# Side-chain swaps in a nanobody against a barstar domain protein

The target is a barstar (barnase inhibitor) domain-containing protein from a Bacteroidales bacterium.

Target sequence: MIFEIRREILGCELQNYDKRKTRFVFIGPDLTDKHSLLKIISDELGFPDYFGFNWDALDECLRDLHWLTENYVVFVINEKNRILSKEPIGQKNVFFSCLNDASDFWDNINDALESRALLSDLVFDVYYVED

Starting nanobody, numbered sequentially along the chain: QVQLQESGGGLVQPGGSLRLSCAASGRLSSRYTMSWFRQAPGKEREFVATALLEFDYQFYADSVQGRFTVSRDNAKNTVYLQMNSLKPEDTAVYYCAITLMDNRGRYTYYWGQGTQVTVSS

Structure prediction before any mutation:
Amino acid sequence: MIFEIRREILGCELQNYDKRKTRFVFIGPDLTDKHSLLKIISDELGFPDYFGFNWDALDECLRDLHWLTENYVVFVINEKNRILSKEPIGQKNVFFSCLNDASDFWDNINDALESRALLSDLVFDVYYVED
Amino acid sequence: QVQLQESGGGLVQPGGSLRLSCAASGRLSSRYTMSWFRQAPGKEREFVATALLEFDYQFYADSVQGRFTVSRDNAKNTVYLQMNSLKPEDTAVYYCAITLMDNRGRYTYYWGQGTQVTVSS
């Protein structure tokens, strides 16, 4: 699910997660270029060796996540307007589309099933931290 | 029922340092944050810094990034603000704030009375 939240409130929300079952990915304005951003995400989420360090590869991996044992993936986006500052202006919008699309995918993964079992219980939450 | 006591403000020359502290007492939930805000004369109160509980992550306002460091002592329910390389623009009343989340997920803010920081040559 997608959330917008103030910096002074965020800590209360994050304390609701079981840290043993959750992967947290903190993205801030220190991540100025595409490769560094994708490297951090790949490392934190344990992406496969075939990860191609591009937006299509990110989209694919974020919709997969089958290698994770955790139930929760939580992105915290600090200062969203200032990340990827060394990249062309449109690149951060592509990144946010990847995150928003992944959250939507996981929120709806079980909706289309006449299922005896869930396809997944993974939760993909994104917190955009506002001023 | 939460009480905040701020200390460490004062007069300092440009380039100097101060350390603010804020001790919280009273009934605290397991889900709270402690933050620093400031208000200069004739301006709105602005966020300065916070440290996330149980995470090695801190948020800073752009104007203080790299100069201020926020930290906490959970055993004493105390948050600190180390202010280095102080500028006249840092002159303000500094407020400690606690944000609590109740059982219904509602947020309550508690404010200290503030401590004056004056940076002047």

All structures and binding effects described here are predicted by computation, not measured at the bench.

## Trial 1: leucine in place of Tyr57

The binder's Tyr57, in CDR2, rests against the target's Phe26. With leucine there, predicted binding is essentially unchanged, and the starting design remains the running best. Leucine still reaches Phe26, so an aliphatic side chain apparently serves about as well as a ring in this setting.

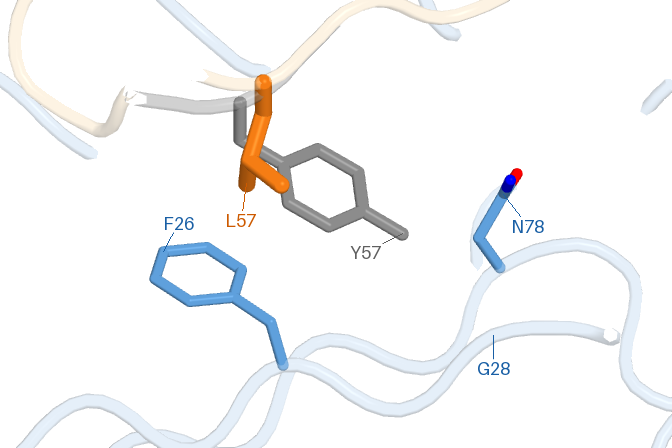
Leucine in place of Tyr57 near Phe26, Gly28 and Asn78, with the old side chain gray, the new one orange and target residues blue. Only one of the repeated predictions is pictured each time, with dashes for its possible hydrogen bonds; some don't hold up in repeat predictions, and the text doesn't count them.

## Trial 2: histidine in place of Phe59

Phe59 of CDR2 sits among the target's Arg7, Leu10, Asn78 and Val129. Predicted affinity is far lower with histidine. The new ring hydrogen-bonds to Arg7 and Asn78 and touches Glu79, but loses Leu10 and Val129. Polar contacts seem a poor trade for covering those hydrophobic side chains.

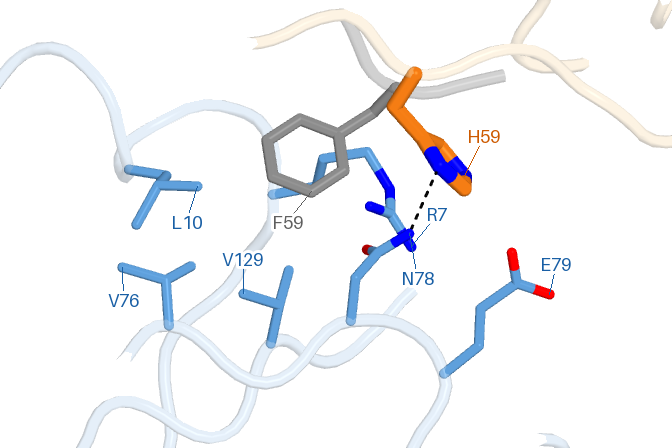
Histidine in place of Phe59, with the target's Arg7, Leu10, Asn78, Glu79 and Val129.

## Trial 3: leucine in place of Phe55

Also in CDR2, Phe55 lies on a hydrophobic patch formed by the target's Leu14, Phe24 and Phe26. The leucine variant ranks far worse. It keeps these partners and adds Lys19, although the binder's Phe59 slips off the target's Val129. Probably a broad, flat ring fits this aromatic surface better than a branched chain.

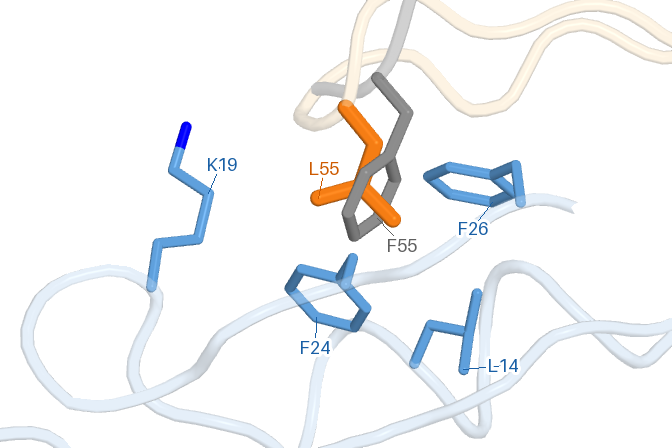
Leucine in place of Phe55, with the target's Leu14, Lys19, Phe24 and Phe26.

## Trial 4: glutamine in place of Thr50

Thr50, in CDR2, only grazes the target's Arg7. Glutamine reduces predicted binding. It makes a hydrogen bond to the Arg7 backbone, while the binder's Phe37 loses contact with the target's Glu8. The longer side chain may cost more in fit than the bond returns.

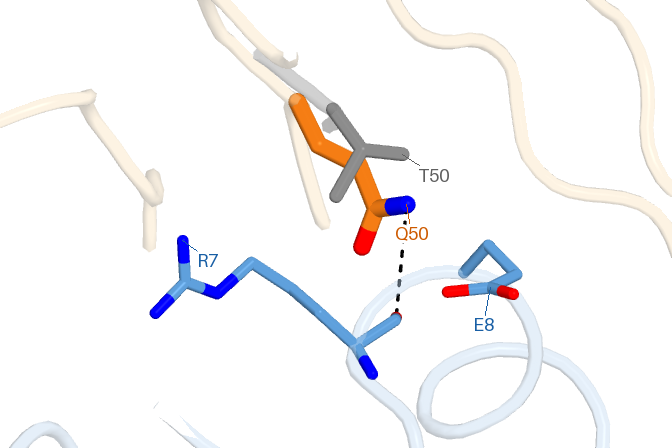
Glutamine in place of Thr50, beside the target's Arg7 and Glu8.

## Trial 5: glycine in place of Tyr32

Tyr32 of CDR1 hydrogen-bonds through its backbone to the target's Gln15. Predicted affinity decreases with glycine. That bond disappears, and the residue merely brushes Gly11, Cys12 and Gln15. Glycine has the same backbone groups to offer, so the likely cause is a looser loop that no longer holds them in position.

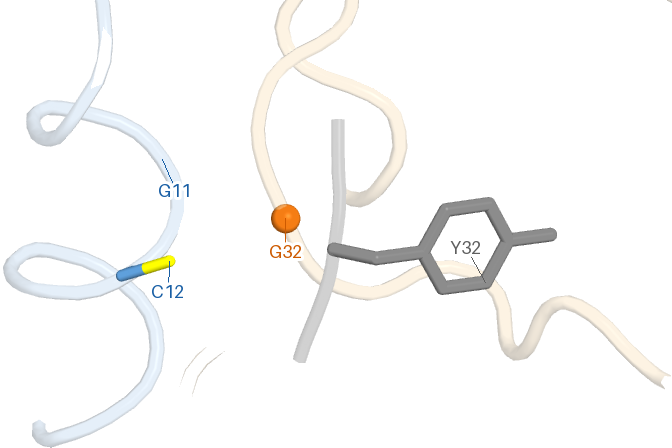
Glycine in place of Tyr32 near the target's Gly11 and Cys12, with the old binder laid onto the new pose.

## Trial 6: aspartate in place of Glu54

Glu54, in CDR2, meets the target's Lys19 through a backbone hydrogen bond. Predicted binding is improved by aspartate, and this variant becomes the running best. Asp54 lies against Lys19 and forms a salt bridge with it. The charge is the same, but the shorter side chain apparently places it where the lysine can use it.

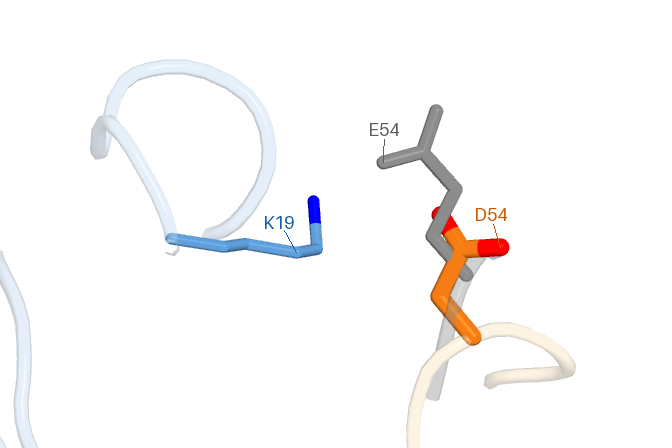
Aspartate in place of Glu54, beside the target's Lys19.

## Trial 7: proline in place of Arg31, valine in place of Thr99

In the running best, Arg31 of CDR1 touches the target's Gln15 and Asn16 and hydrogen-bonds to the latter. Thr99 of CDR3 touches the target's Cys12 and bonds to the backbone of Glu8. Together the swaps give higher predicted affinity, and both are carried forward.

Pro31 settles against Cys12 and Gln15, Val99 against Glu8 and Cys12, and the binder's Ser30 gains a hydrogen bond to Gln15. Close nonpolar fit, perhaps with a stiffer CDR1, may outweigh the lost bonds, but neither swap can be credited alone.

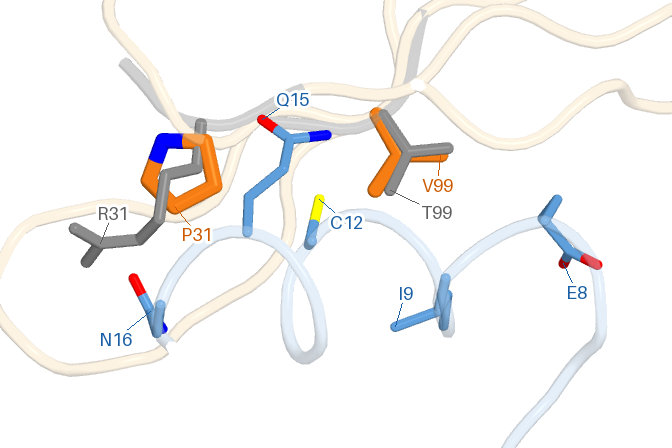
Proline in place of Arg31 and valine in place of Thr99, with the target's Glu8, Cys12, Gln15 and Asn16.

## Trial 8: serine in place of Asp54, asparagine in place of Tyr57

The binder's Asp54 holds the salt bridge to the target's Lys19, while Tyr57 lies on Phe26 and now also hydrogen-bonds to Asn78. Predicted binding is sharply reduced. Ser54 offers Lys19 only a backbone hydrogen bond, and Asn57 keeps Phe26 but loses Asn78. Either loss could matter, and this pair cannot separate them.

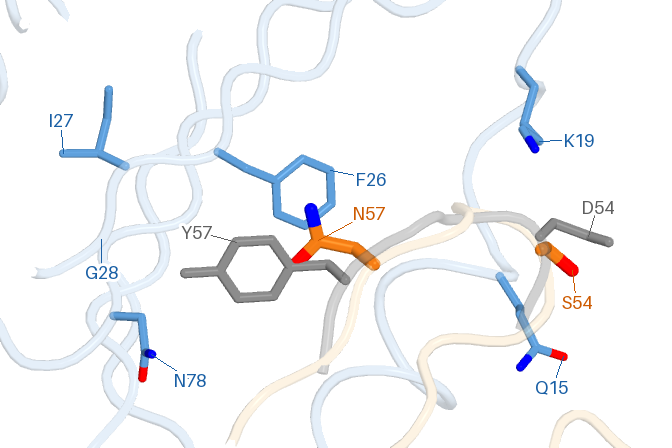
Serine in place of Asp54 and asparagine in place of Tyr57, with the target's Lys19, Phe26 and Asn78.

## Trial 9: threonine in place of Gln58

Gln58 is in CDR2 but has no lasting contact with the target. The variant ranks about the same, and the running best keeps glutamine. Threonine does not engage the target either, which probably explains the indifference.

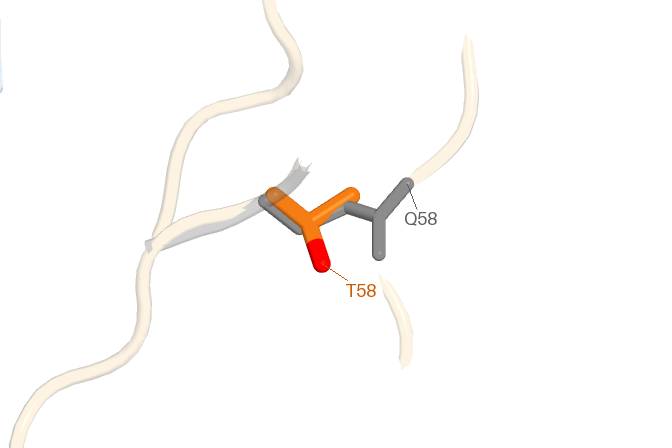
Threonine in place of Gln58, with no target residue close enough to draw.

## Trial 10: isoleucine in place of Leu52, phenylalanine in place of Tyr107

Leu52 of CDR2 touches the target's Leu10 and Phe26. Tyr107 of CDR3 covers the target's Ile9 and Cys12 and hydrogen-bonds to Glu13. Predicted affinity is lower for the pair.

Ile52 reaches only Gly11, and the binder's Tyr57 loses its bond to Asn78. Phe107 keeps its nonpolar contacts but has no hydroxyl for Glu13. Earlier branching at 52, the missing hydroxyl, or both could be responsible.

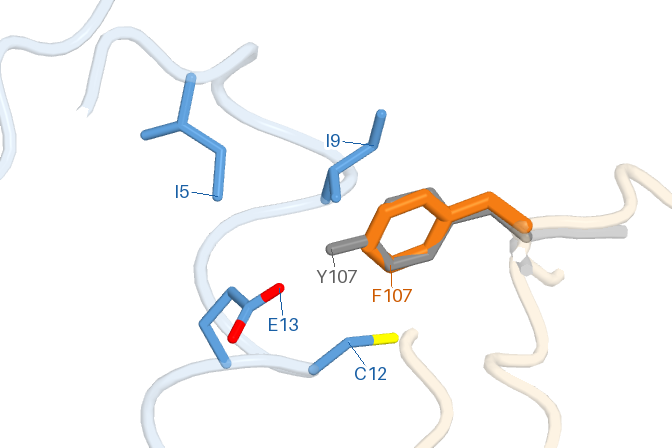
Phenylalanine in place of Tyr107, with the target's Ile5, Ile9, Cys12 and Glu13.

## Trial 11: arginine in place of Val99

The binder's Val99 fits against the target's Glu8 and Cys12. With arginine the design ranks far worse. The complex cannot be placed with confidence, so there are no new contacts to interpret. Although Glu8 offers an opposite charge, arginine is plausibly too long for a site that accommodates threonine and valine.

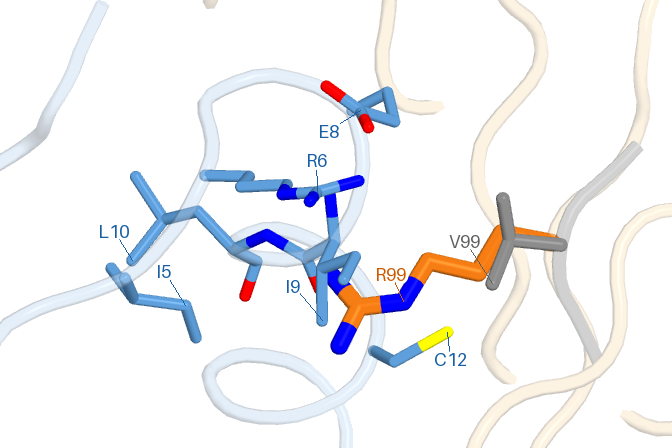
Arginine in place of Val99, laid onto the earlier design's pose, near the target's Arg6, Glu8, Ile9 and Cys12.

## Trial 12: glutamine in place of Met101

Met101, in CDR3, leans on the target's Cys12. Predicted affinity increases with glutamine, which joins the running best. Gln101 retains Cys12 and adds hydrogen bonds to Glu13 and Asn16, although the binder's Leu52 leaves Leu10. An amide of about methionine's length seems to suit this polar stretch of helix, adding bonds without giving up the position's existing contact.

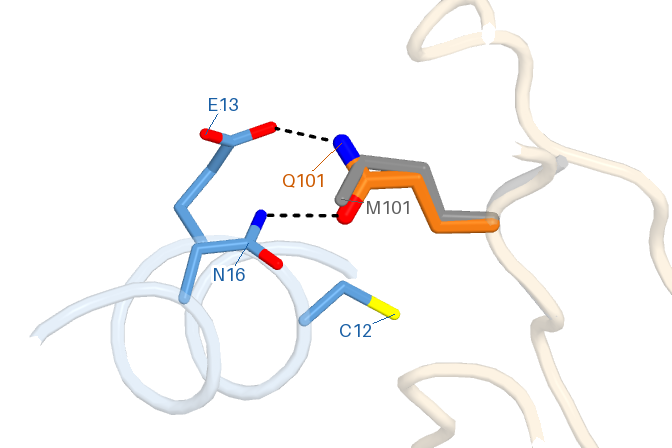
Glutamine in place of Met101, with the target's Cys12, Glu13 and Asn16.

## Trial 13: serine in place of Asp54

The binder's Asp54, paired with the target's Lys19, is now changed on its own. Serine lowers predicted affinity by a wide margin. It still touches Lys19 but cannot form the salt bridge, and the binder's Thr33 loses its bond to the Glu8 backbone. A well-placed negative charge appears important, and this swap alone could account for the drop in trial 8.

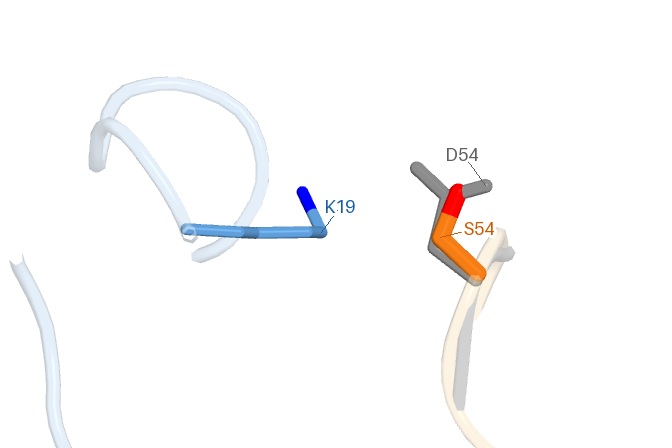
Serine in place of Asp54, beside the target's Lys19.

## Trial 14: threonine in place of Pro31

Pro31 of CDR1 nestles against the target's Cys12 and Gln15. Here predicted binding is reduced. Threonine keeps Gln15 but not Cys12, suggesting that proline's ring supplies a useful fit, and possibly a loop shape, that threonine lacks.

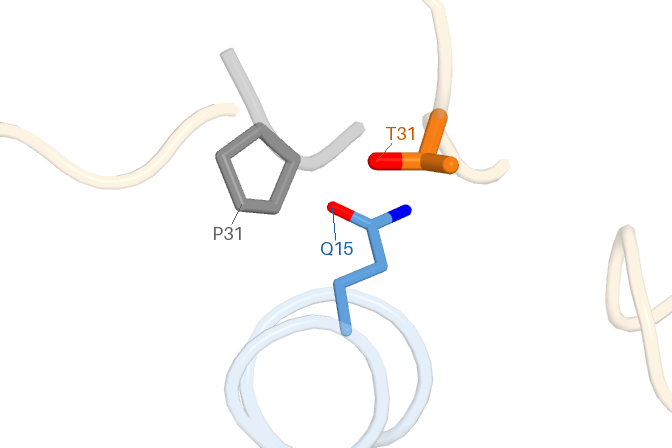
Threonine in place of Pro31 near the target's Gln15, with the old binder laid onto the new pose.

## Trial 15: valine in place of Leu52

In the running best, the binder's Leu52 contacts the target's Phe26. Predicted affinity decreases steeply with valine. It only skims Gly11 and Leu14, and the binder's Tyr57 comes away from Asn78. Isoleucine in trial 10 also missed Phe26 and came with a lost Asn78 bond, so leucine's reach and shape may help seat this part of CDR2.

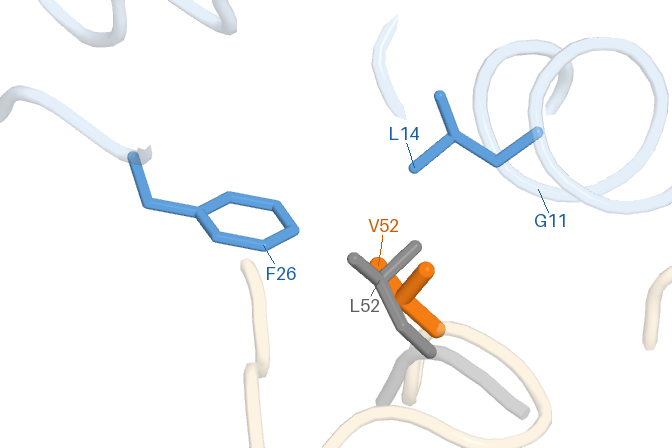
Valine in place of Leu52, with the target's Gly11, Leu14 and Phe26.

## Trial 16: methionine in place of Ser35

Ser35, at the end of CDR1, makes only glancing contact with the target's Glu8. The methionine variant ranks worse. Met35 does press against Glu8, but the binder's Thr33 loses its contacts with Glu8 and Gly11, and its hydrogen bond moves to the Cys12 backbone. The extra bulk probably displaces a well-seated neighbor.

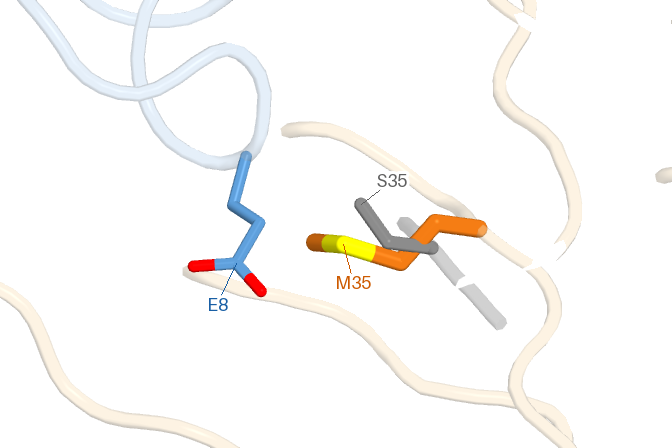
Methionine in place of Ser35, beside the target's Glu8.

## Trial 17: aspartate in place of Tyr107

The binder's Tyr107 spans the target's Ile9 and Cys12, with a hydrogen bond to Glu13. Predicted binding is greatly reduced by aspartate. Only the Ile9 contact survives. The swap removes the ring and puts a negative charge near Glu13, and both changes are likely to hurt.

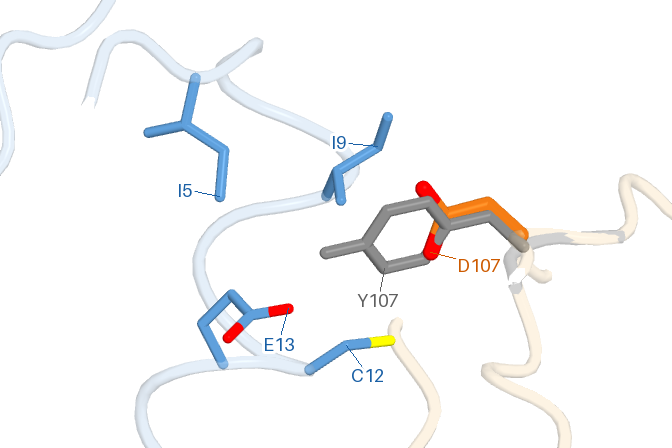
Aspartate in place of Tyr107, with the target's Ile5, Ile9, Cys12 and Glu13.

## The final design

The overall best is the design from trial 12, carrying Pro31, Asp54, Val99 and Gln101. It ranks far better than the start, and its predicted interface is confident.

Final sequence: QVQLQESGGGLVQPGGSLRLSCAASGRLSSPYTMSWFRQAPGKEREFVATALLDFDYQFYADSVQGRFTVSRDNAKNTVYLQMNSLKPEDTAVYYCAIVLQDNRGRYTYYWGQGTQVTVSS

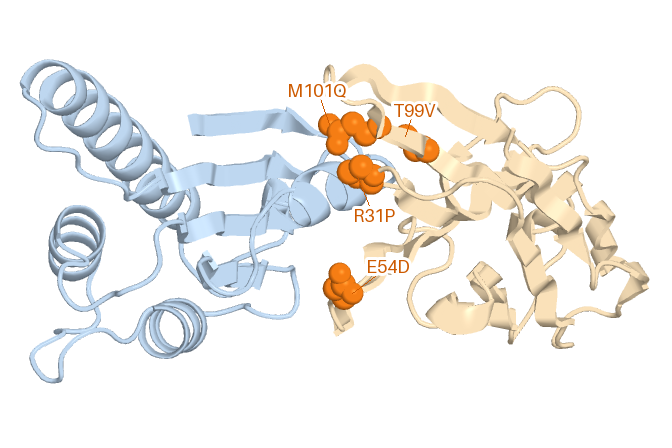
The final complex, with the target pale blue, the binder pale orange and side chains that differ from the start as orange spheres.

## What this target wants from a binder

The predictions favor hydrophobic CDR2 side chains of particular shapes. These are phenylalanine at 55 over the target's Leu14, Phe24 and Phe26, phenylalanine at 59 against Leu10 and Val129, and leucine at 52 beside Phe26. Next to them, a short acidic side chain at 54 pairs with the target's Lys19. Binder position 58 tolerates threonine, and 57 tolerates leucine, at least in the starting design.

Along the target's Glu8 to Asn16, the predictions favor close fit with well-placed polar groups. The binder does best with proline at 31, tyrosine at 32, compact valine at 99, glutamine at 101 bonding to Glu13 and Asn16, and tyrosine at 107 covering Ile9 and bonding to Glu13. The binder's Thr33, Phe37, Phe47, Leu53, Tyr60, Asp62 and Tyr109 also make contacts, but no trial tests them.

The predictions disfavor extra bulk at binder positions 35, 50 and 99, near the target's Arg7 and Glu8. They also weigh against glycine at 32, valine at 52, loss of charge at 54, smaller or more polar replacements at 55 and 59, and an acid at 107. New hydrogen bonds seem most useful where the side chain making them keeps its fit.